The target is a DUF3168 domain-containing protein: MKIKDIRAALTALVREIAPRAPVVKTDARKPVPRPSFRIDVLPVGGGAACGGAREREVDVDIWYYPKDTDHPRDECDAVADKLLAALDGGFEAGGIWLPLDEDASCDTSQDVLACQFSVSWVETAAEEGEPMEELIYNGEELTT

The starting design is a 90-residue minibinder: VLRLKIGDELEARYADGSARIVRLSRDPDDPDIVVIEVTRPDGEVLDRVGVPSDEKARLRNNIEAALAPDGRNHPALLGRFPRLFPFQLN

This is the structural model for those sequences.
Amino acid sequence: MKIKDIRAALTALVREIAPRAPVVKTDARKPVPRPSFRIDVLPVGGGAACGGAREREVDVDIWYYPKDTDHPRDECDAVADKLLAALDGGFEAGGIWLPLDEDASCDTSQDVLACQFSVSWVETAAEEGEPMEELIYNGEELTT
Amino acid sequence: VLRLKIGDELEARYADGSARIVRLSRDPDDPDIVVIEVTRPDGEVLDRVGVPSDEKARLRNNIEAALAPDGRNHPALLGRFPRLFPFQLN
């Protein structure tokens, strides 16, 4: 899992909910086009987990800059509804499923959408080892 | 999504015929701590970790790590099974 995998997955996600809004770079020196998204992915510490694995975490900020000058907050609220629905339960990135650590926080009070959440996962060393073939939950076998 | 609770048990079985059992319990000395215990089927304790019950992402991550120690948990295989989510751990 790399930061670019998470950014690519979130880019595809926002493109599905508002396909006419390009995802722009984080360079704030230029005027932001409207409509547009900005996606900031920040790695935040990691730590040891059970069995010698390492926990990884990133913070995500998704910004949406509305086109509508008459009712910009209404447009942002509509995008927020779609974004929260699309993030419900998490998203897939880099071949793994990433549930959100907590529910995403969306704020539209400043006439832009600001949505924030975190995701975390574990990494094990890529190496020789016997693959898991069965997972049993309280005596009942699970498969995907 | 598989939602987990206190008292739940997960058993992972591996291609070599070995297995691990992960049990979730409440720390008897601290009701805010969930104990994740990893054993062999014969009862040998391999690991035991305590995690605060309100740290759901950390609980999920440690349970997933317990199922796949020492590289047995290939990333491609993690995508084959239901996602784990600690829910109602009190």
């Amino acid at each position: 899992m790399k930061i670019k995998d998470i950014r690519a997955a979130l880019t595809a996600l926002v493109r599905e909910i508002a396909p006419r809004a390009p995802v722009v770079k984080t360079d704030a020196r230029k005027p932001v086009p409207r409509p547009s998204f900005r996606i900031d992915v920040l790695p935040v510490g990691g730590g040891a987990a059970c069995g010698g694995a390492r926990e990884r975490e990133v913070d995500v900020d998704i910004w949406y800059y509305p086109k509508d000058t008459d009712h910009p907050r209404d447009e942002c609220d509509a995008v927020a509804d779609k974004l929260l629905a699309a993030l419900d339960g998490g998203f897939e990135a880099g071949g793994i499923w990433l549930p959100l650590d907590e529910d995403a926080s969306c704020d539209t009070s400043q006439d832009v959408l600001a949505c924030q959440f975190s995701v975390s996962w574990v990494e094990t060393a890529a190496e020789e080892g016997e693959p898991m073939e069965e997972l049993i939950y309280n005596g009942e076998e699970l498969t995907t | 999504v598989l939602r987990l609770k206190i008292g739940d048990e997960l058993e992972a079985r591996y291609a070599d015929g070995s297995a691990r059992i992960v049990r979730l319990s409440r720390d008897p000395d601290d009701p805010d701590i969930v104990v994740i215990e990893v054993t062999r089927p014969d009862g040998e304790v391999l690991d035991r970790v305590g995690v605060p019950s309100d740290e759901k992402a950390r609980l999920r991550n440690n349970i997933e790590a317990a199922l796949a120690p020492d590289g047995r948990n290939h990333p491609a295989l993690l995508g084959r099974f239901p996602r784990l989510f600690p829910f109602q751990l009190n």

The starting site has two main parts. The binder's first strand pairs with an extended stretch of the target, P131 to N138, where hydrophobic side chains sit among glutamates. Its first helix lies across target strands carrying C50, E55 and S120 to V122. Every structure and binding outcome here comes from computation, not measurement. Each candidate mutates the best binder so far, called the baseline.

## Candidate 1: N61V/F81Y

In the first helix, N61 hydrogen-bonds to target E55 and S120, while loop residue F81 rests on target M132, E134 and L135. Is N61V/F81Y a stronger or weaker binder than the starting design?

Stronger, by prediction, and it becomes the baseline. V61 sits against target E55, S120 and W121, Y81 moves to target T144, and binder R58 and R60 gain salt bridges. Valine may suit this partly hydrophobic surface, though either mutation could be responsible.

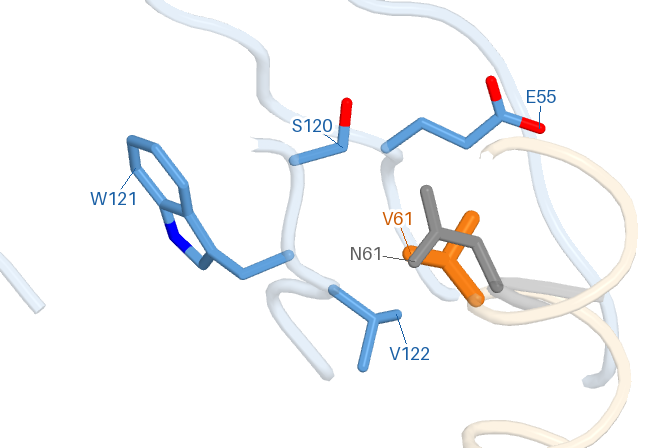
N61V beside target E55, S120, W121 and V122, with the old side chain gray, the new one orange and target residues blue. In every panel, a dashed line is a polar contact in that particular model; the discussion ignores those that don't recur across predictions.

## Candidate 2: N62S/R80K

First-helix N62 touches target A49 and hydrogen-bonds to target E55 and the C50 backbone. Second-helix R80 has no steady partner. Does N62S/R80K gain or lose affinity?

It loses a great deal of predicted affinity. S62 only grazes target C50, while K80 reaches target T144. Serine is probably too short to replace asparagine's hydrogen bonds.

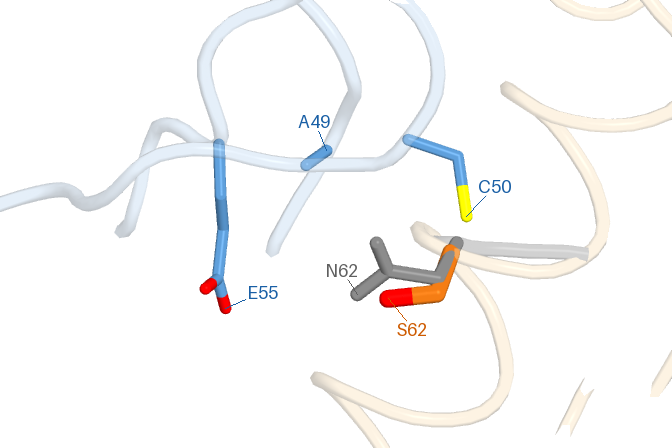
N62S with target A49, C50 and E55.

## Candidate 3: E9L/N62K

First-strand E9 bonds to target N138 through its backbone, and N62 links target C50 and E55. Does E9L/N62K weaken binding?

Yes, severely in the model. L9 keeps the backbone bonds. K62 forms a salt bridge with target E55 but leaves C50, and the binder shifts. That suggests a charge pair cannot replace asparagine's fit.

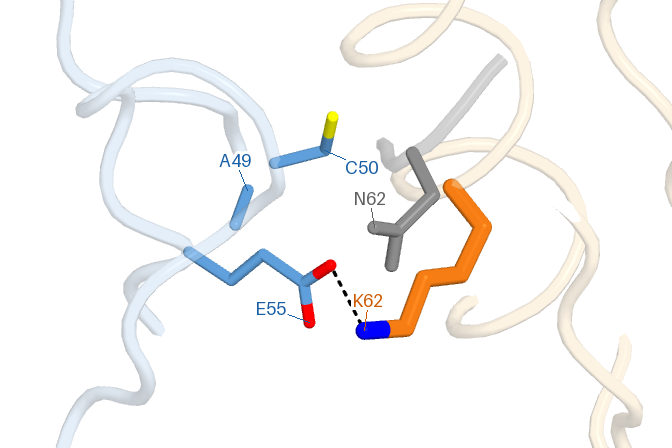
N62K near target A49, C50 and E55.

## Candidate 4: D70N

D70, in the loop before the second helix, touches target G129. Is D70N deleterious to binding?

No, it is predicted to be advantageous, and it is kept. N70 lies against target E128 and hydrogen-bonds to its backbone, while binder N73 gains a bond to the target M132 backbone. Removing a negative charge likely eases the approach to target E127, E128 and E130.

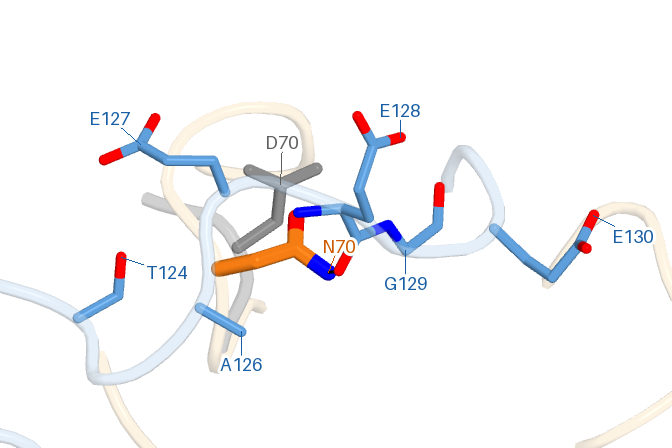
D70N beside target T124 and A126 through E130.

## Candidate 5: Y14F

First-strand Y14 rests on target P131 and M132. Is Y14F a stronger or weaker binder than the baseline?

Neither: it is predicted to be about on par, and the baseline stays. F14 keeps both contacts and adds target E130, although binder N70 loses its hold on target E128. The hydroxyl appears dispensable.

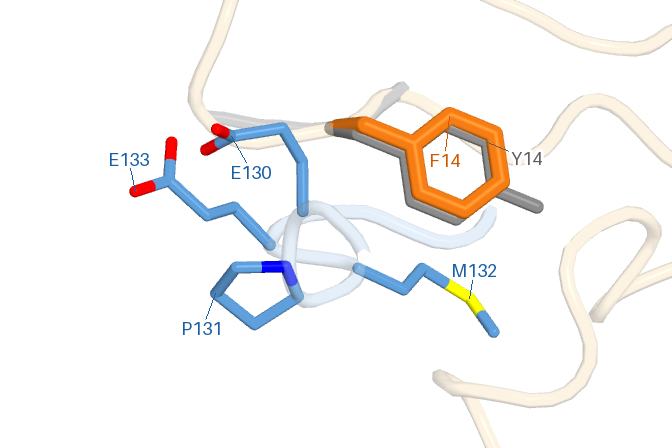
Y14F with target E130 through E133.

## Candidate 6: H74Y

In the second helix, H74 only brushes target V122. Does H74Y gain or lose affinity?

It gains predicted affinity and joins the baseline. Y74 nestles against target I96, W121 and V122 and hydrogen-bonds to the V122 backbone. Binder G71 also pairs with the backbone of target A126 and E127. The larger ring plausibly fills an underused hydrophobic patch and helps seat its neighbors.

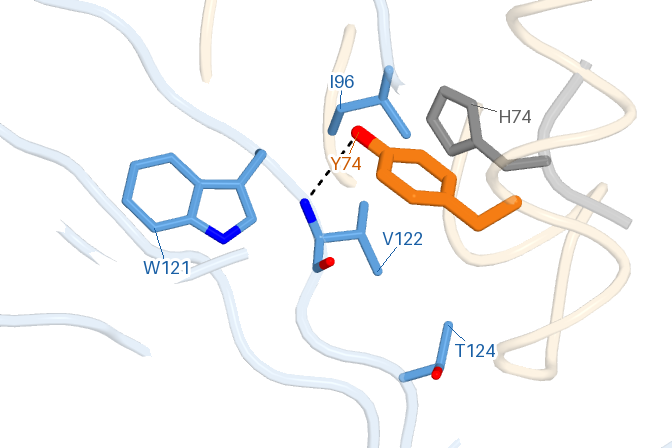
H74Y among target I96, W121, V122 and T124.

## Candidate 7: L4M/E9D/E11A/L67M

L4 touches target Y137, E9 and E11 pair with target N138 and I136, and first-helix L67 meets target L135. Does L4M/E9D/E11A/L67M weaken binding?

Yes, the predicted loss is large. Backbone pairing survives, but A11 no longer packs against target I136, M4 scarcely reaches target Y137, and M67 switches to target M132. Poorer side-chain packing may be the cause, though no single mutation can be blamed.

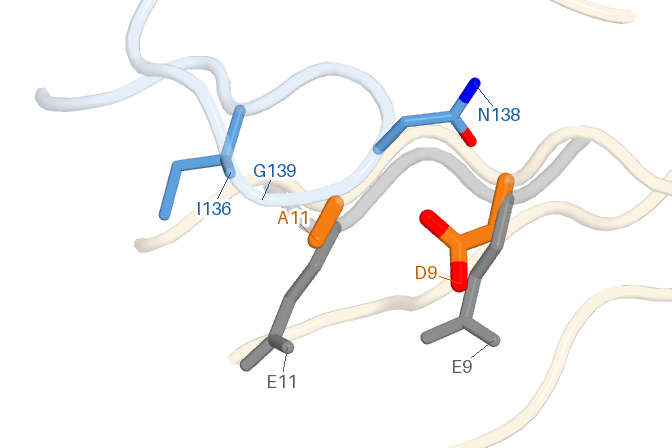
E9D/E11A opposite target I136, N138 and G139.

## Candidate 8: G79R

Second-helix G79 makes no lasting contact with the target. Is G79R deleterious?

Yes, predicted binding falls. R79 forms a salt bridge with target E92, but binder N70 and G71 lose some contacts along the target loop from T124 to G129. The new charge pair apparently does not repay the cost of replacing glycine.

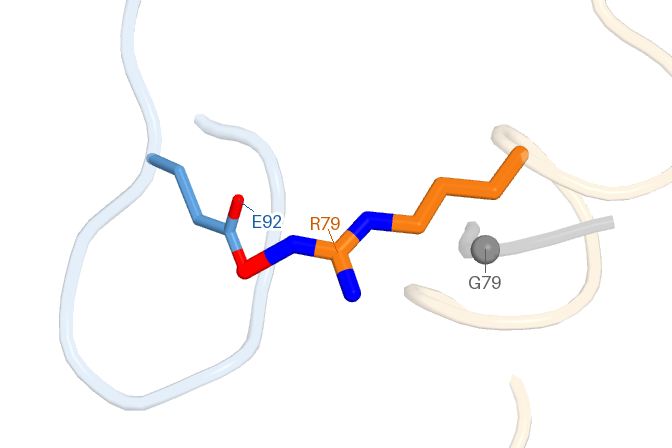
G79R with target E92.

## Candidate 9: V49K/V61N

Fourth-strand V49 touches target C50, and V61 contacts target E55 and S120 to V122. Is V49K/V61N a stronger or weaker binder?

Much weaker, the model predicts. K49 still touches target C50 and N61 recovers its original hydrogen bonds, but binder G71 loses bonds to target T124 and A126. This fits a preference for valine at binder position 61 without isolating it.

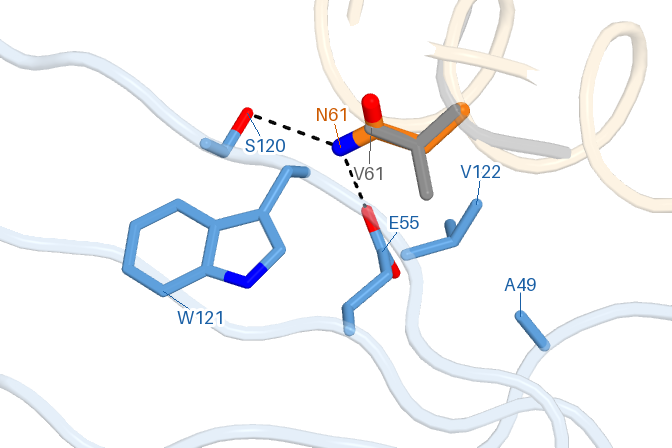
V61N near target A49, E55 and S120 through V122.

## Candidate 10: A15S

Just past the first strand, A15 makes a backbone bond with target P131 and touches both it and target E133. Does A15S gain or lose affinity?

It loses predicted affinity. S15 retains those contacts and adds a hydrogen bond to target E130, while binder G71 loses its bond to target E127. The local contacts do not explain the decline.

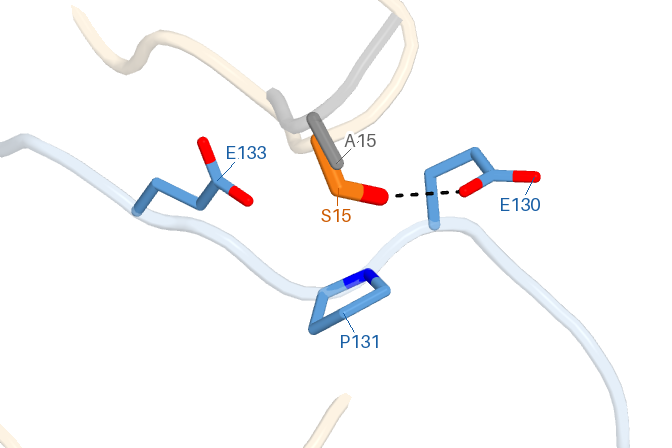
A15S beside target E130, P131 and E133.

## Candidate 11: D8F

First-strand D8 hydrogen-bonds to target Y137 and N138. Does D8F weaken binding?

Yes, predicted binding drops sharply. F8 lies against both residues but bonds to neither, and binder E11 loses its packing with target I136. This spot seems to need a polar partner more than extra hydrophobic surface.

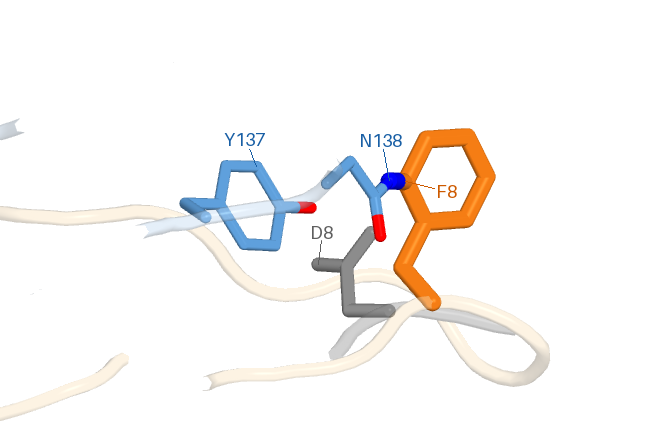
D8F with target Y137 and N138.

## Candidate 12: L78I

Second-helix L78 leans on target I96. Is L78I deleterious to binding?

Yes, according to the prediction. I78 contacts target W97 instead. Isoleucine branches next to the backbone, which may fit this helical position less well.

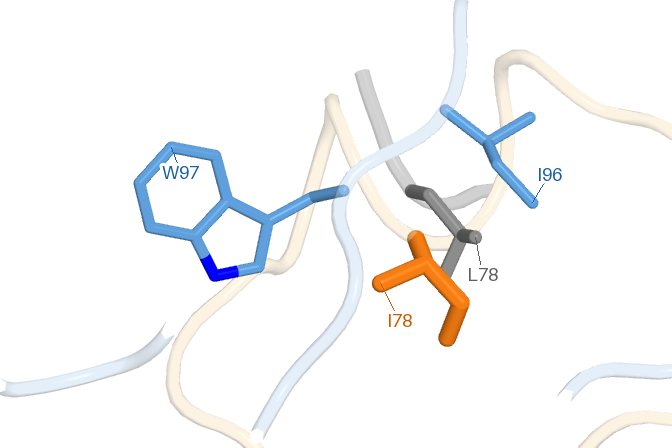
L78I beside target I96 and W97.

## Candidate 13: L84P

In the binder's closing loop, L84 contacts target L135 and L142. Is L84P a stronger or weaker binder?

Far weaker in the model. P84 leaves both leucines and merely skims target G89 and W97, and binder G71 loses backbone pairing. Proline probably both removes a hydrophobic anchor and constrains the loop.

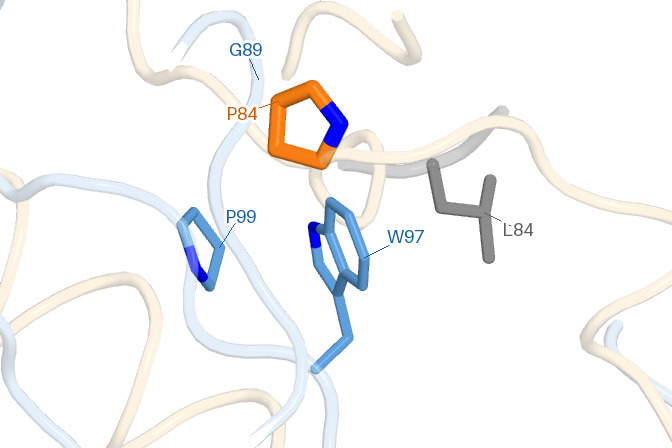
L84P near target G89, W97 and P99, with the old binder laid onto the new pose.

## Candidate 14: E11L/I36E/A57E/N70P

E11 pairs with target I136, third-strand I36 grazes target C50, first-helix A57 touches target D101, and N70 meets target A126, E128 and G129. Does E11L/I36E/A57E/N70P gain or lose affinity?

It loses heavily in the prediction, which cannot place the binder reliably. There are no trustworthy contacts to interpret, but repulsion between binder E57 and target D101 is one possible cause, and a loop distorted by proline is another.

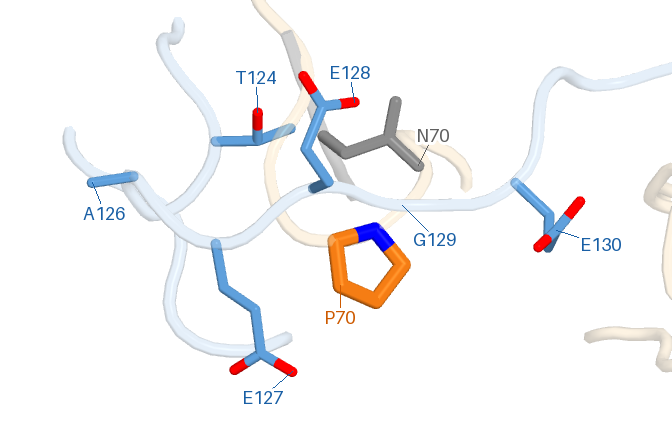
N70P with target T124 and A126 through E130.

## Candidate 15: R3I/D8H/A12F/Y14M

R3 brushes target Y137, D8 bonds to target Y137 and N138, and A12 and Y14 both touch target M132. Does R3I/D8H/A12F/Y14M weaken binding?

Yes, it is predicted to be far weaker, and no dependable binding arrangement emerges. Three mutations fall in the first strand, so disrupted pairing is plausible, but their effects cannot be separated.

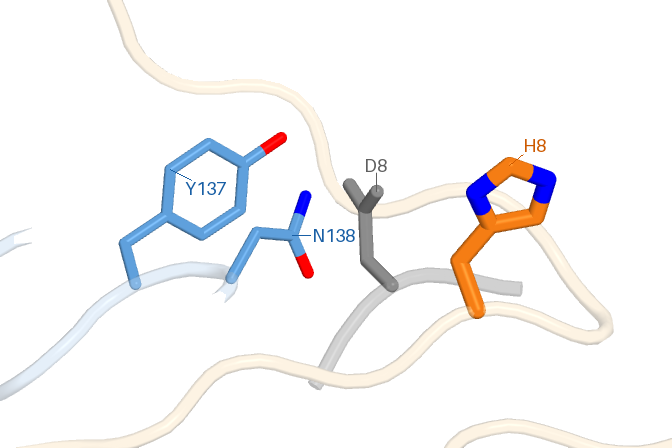
D8H near target Y137 and N138, with the variant laid onto the earlier design's pose.

## Candidate 16: Y14F/G79R

Y14 sits on target P131 and M132, while G79 has no stable partner. Is Y14F/G79R deleterious?

Yes, computed binding is weaker. F14 touches target E130 and M132, and R79 finds no steady contact this time. Since Y14F alone is neutral and G79R alone is unfavorable, arginine is the likelier cause.

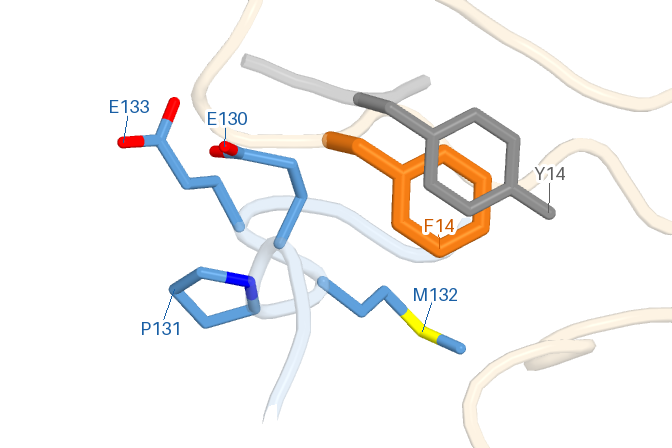
Y14F beside target E130 through E133.

## Candidate 17: V61N/N70D/G71K/A76E

V61 sits by target W121, N70 and G71 hold the target loop around A126, and second-helix A76 has no steady contact. Is V61N/N70D/G71K/A76E a stronger or weaker binder?

Weaker, by prediction. N61 regains its hydrogen bonds, D70 keeps the loop contacts, and E76 stays unengaged. K71 trades a backbone bond with target E127 for a salt bridge, and binder Y74 leaves target I96. Undoing N61V and D70N may account for the loss.

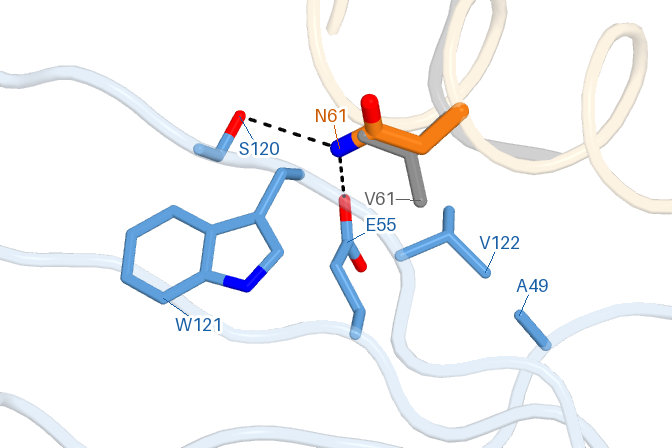
V61N with target A49, E55 and S120 through V122.

## Candidate 18: K5S/L78F

Loop residue K5 lightly touches target Y137 and N138, and L78 rests on target I96. Does K5S/L78F gain or lose affinity?

Neither; predicted affinity is about conserved, and the baseline stands. S5 has no steady partner, and F78 moves to target W97. L78I makes the same switch, so that switch alone is unlikely to explain isoleucine's penalty.

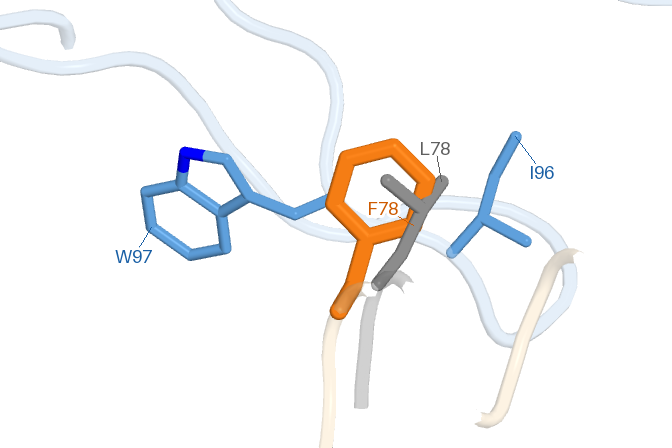
L78F near target I96 and W97.

## Candidate 19: A15S/D47E/V49K/P75Y

A15 touches target P131 and E133. In the fourth strand, D47 bonds to the target G51 backbone and V49 touches target C50, while second-helix P75 meets target I96. Does A15S/D47E/V49K/P75Y weaken binding?

No, it strengthens predicted binding, and all four mutations are kept. E47 retains its bond and adds contact with target C50, K49 bonds to the target A48 backbone, S15 bonds to target E130, and Y75 just reaches target G95. Binder N62 also regains its bond to target E55.

Longer side chains near target C50 may help, as may removing a helical proline. Yet A15S is unfavorable alone and V49K also appears in a losing pair, so credit belongs to the combination.

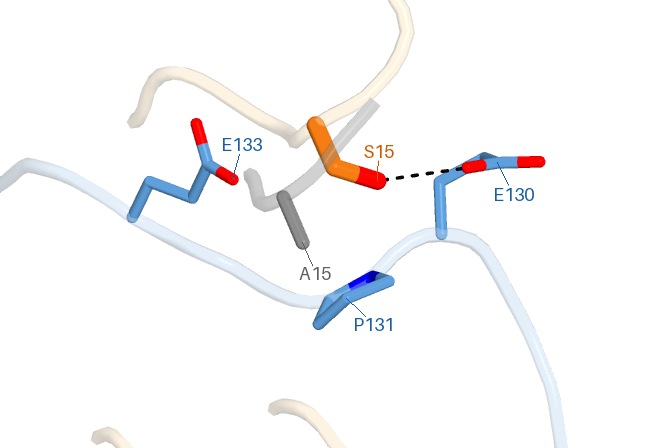
A15S with target E130, P131 and E133.

## The final design

Candidate 19 is the overall best and is predicted to bind far better than the start. It carries A15S/D47E/V49K/N61V/D70N/H74Y/P75Y/F81Y.

Its sequence is: VLRLKIGDELEARYSDGSARIVRLSRDPDDPDIVVIEVTRPDGEVLERKGVPSDEKARLRVNIEAALAPNGRNYYALLGRYPRLFPFQLN

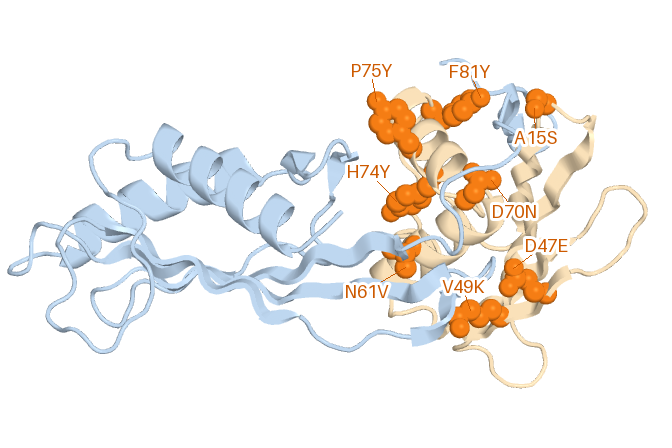
The whole final complex, with the target pale blue, the binder pale orange and side chains that differ from the start as orange spheres.

## What this target wants

The predictions favor a binder strand that pairs with target P131 to N138 and supports that pairing with side chains. On the binder, this means a hydrogen-bonding aspartate at 8, an aromatic ring at 14, and probably enough length at 11 to cover target I136. Leucine at binder position 84 is strongly preferred to proline.

On the target surface spanning C50, I96 and V122, the favored binder has tyrosine at 74 and leucine, or perhaps phenylalanine, at 78. Valine at 61 and asparagine at 62 are also favored, though that evidence comes from combined mutations. Beside the target's acidic loop, the models prefer neutral asparagine at binder position 70, with G71 pairing through its backbone.

The predictions argue against a negative charge at binder position 70, phenylalanine at 8, isoleucine at 78 and arginine at 79. They also discourage trading an existing fit for a salt bridge: binder K62, K71 and R79 each form one in a candidate predicted to bind more weakly.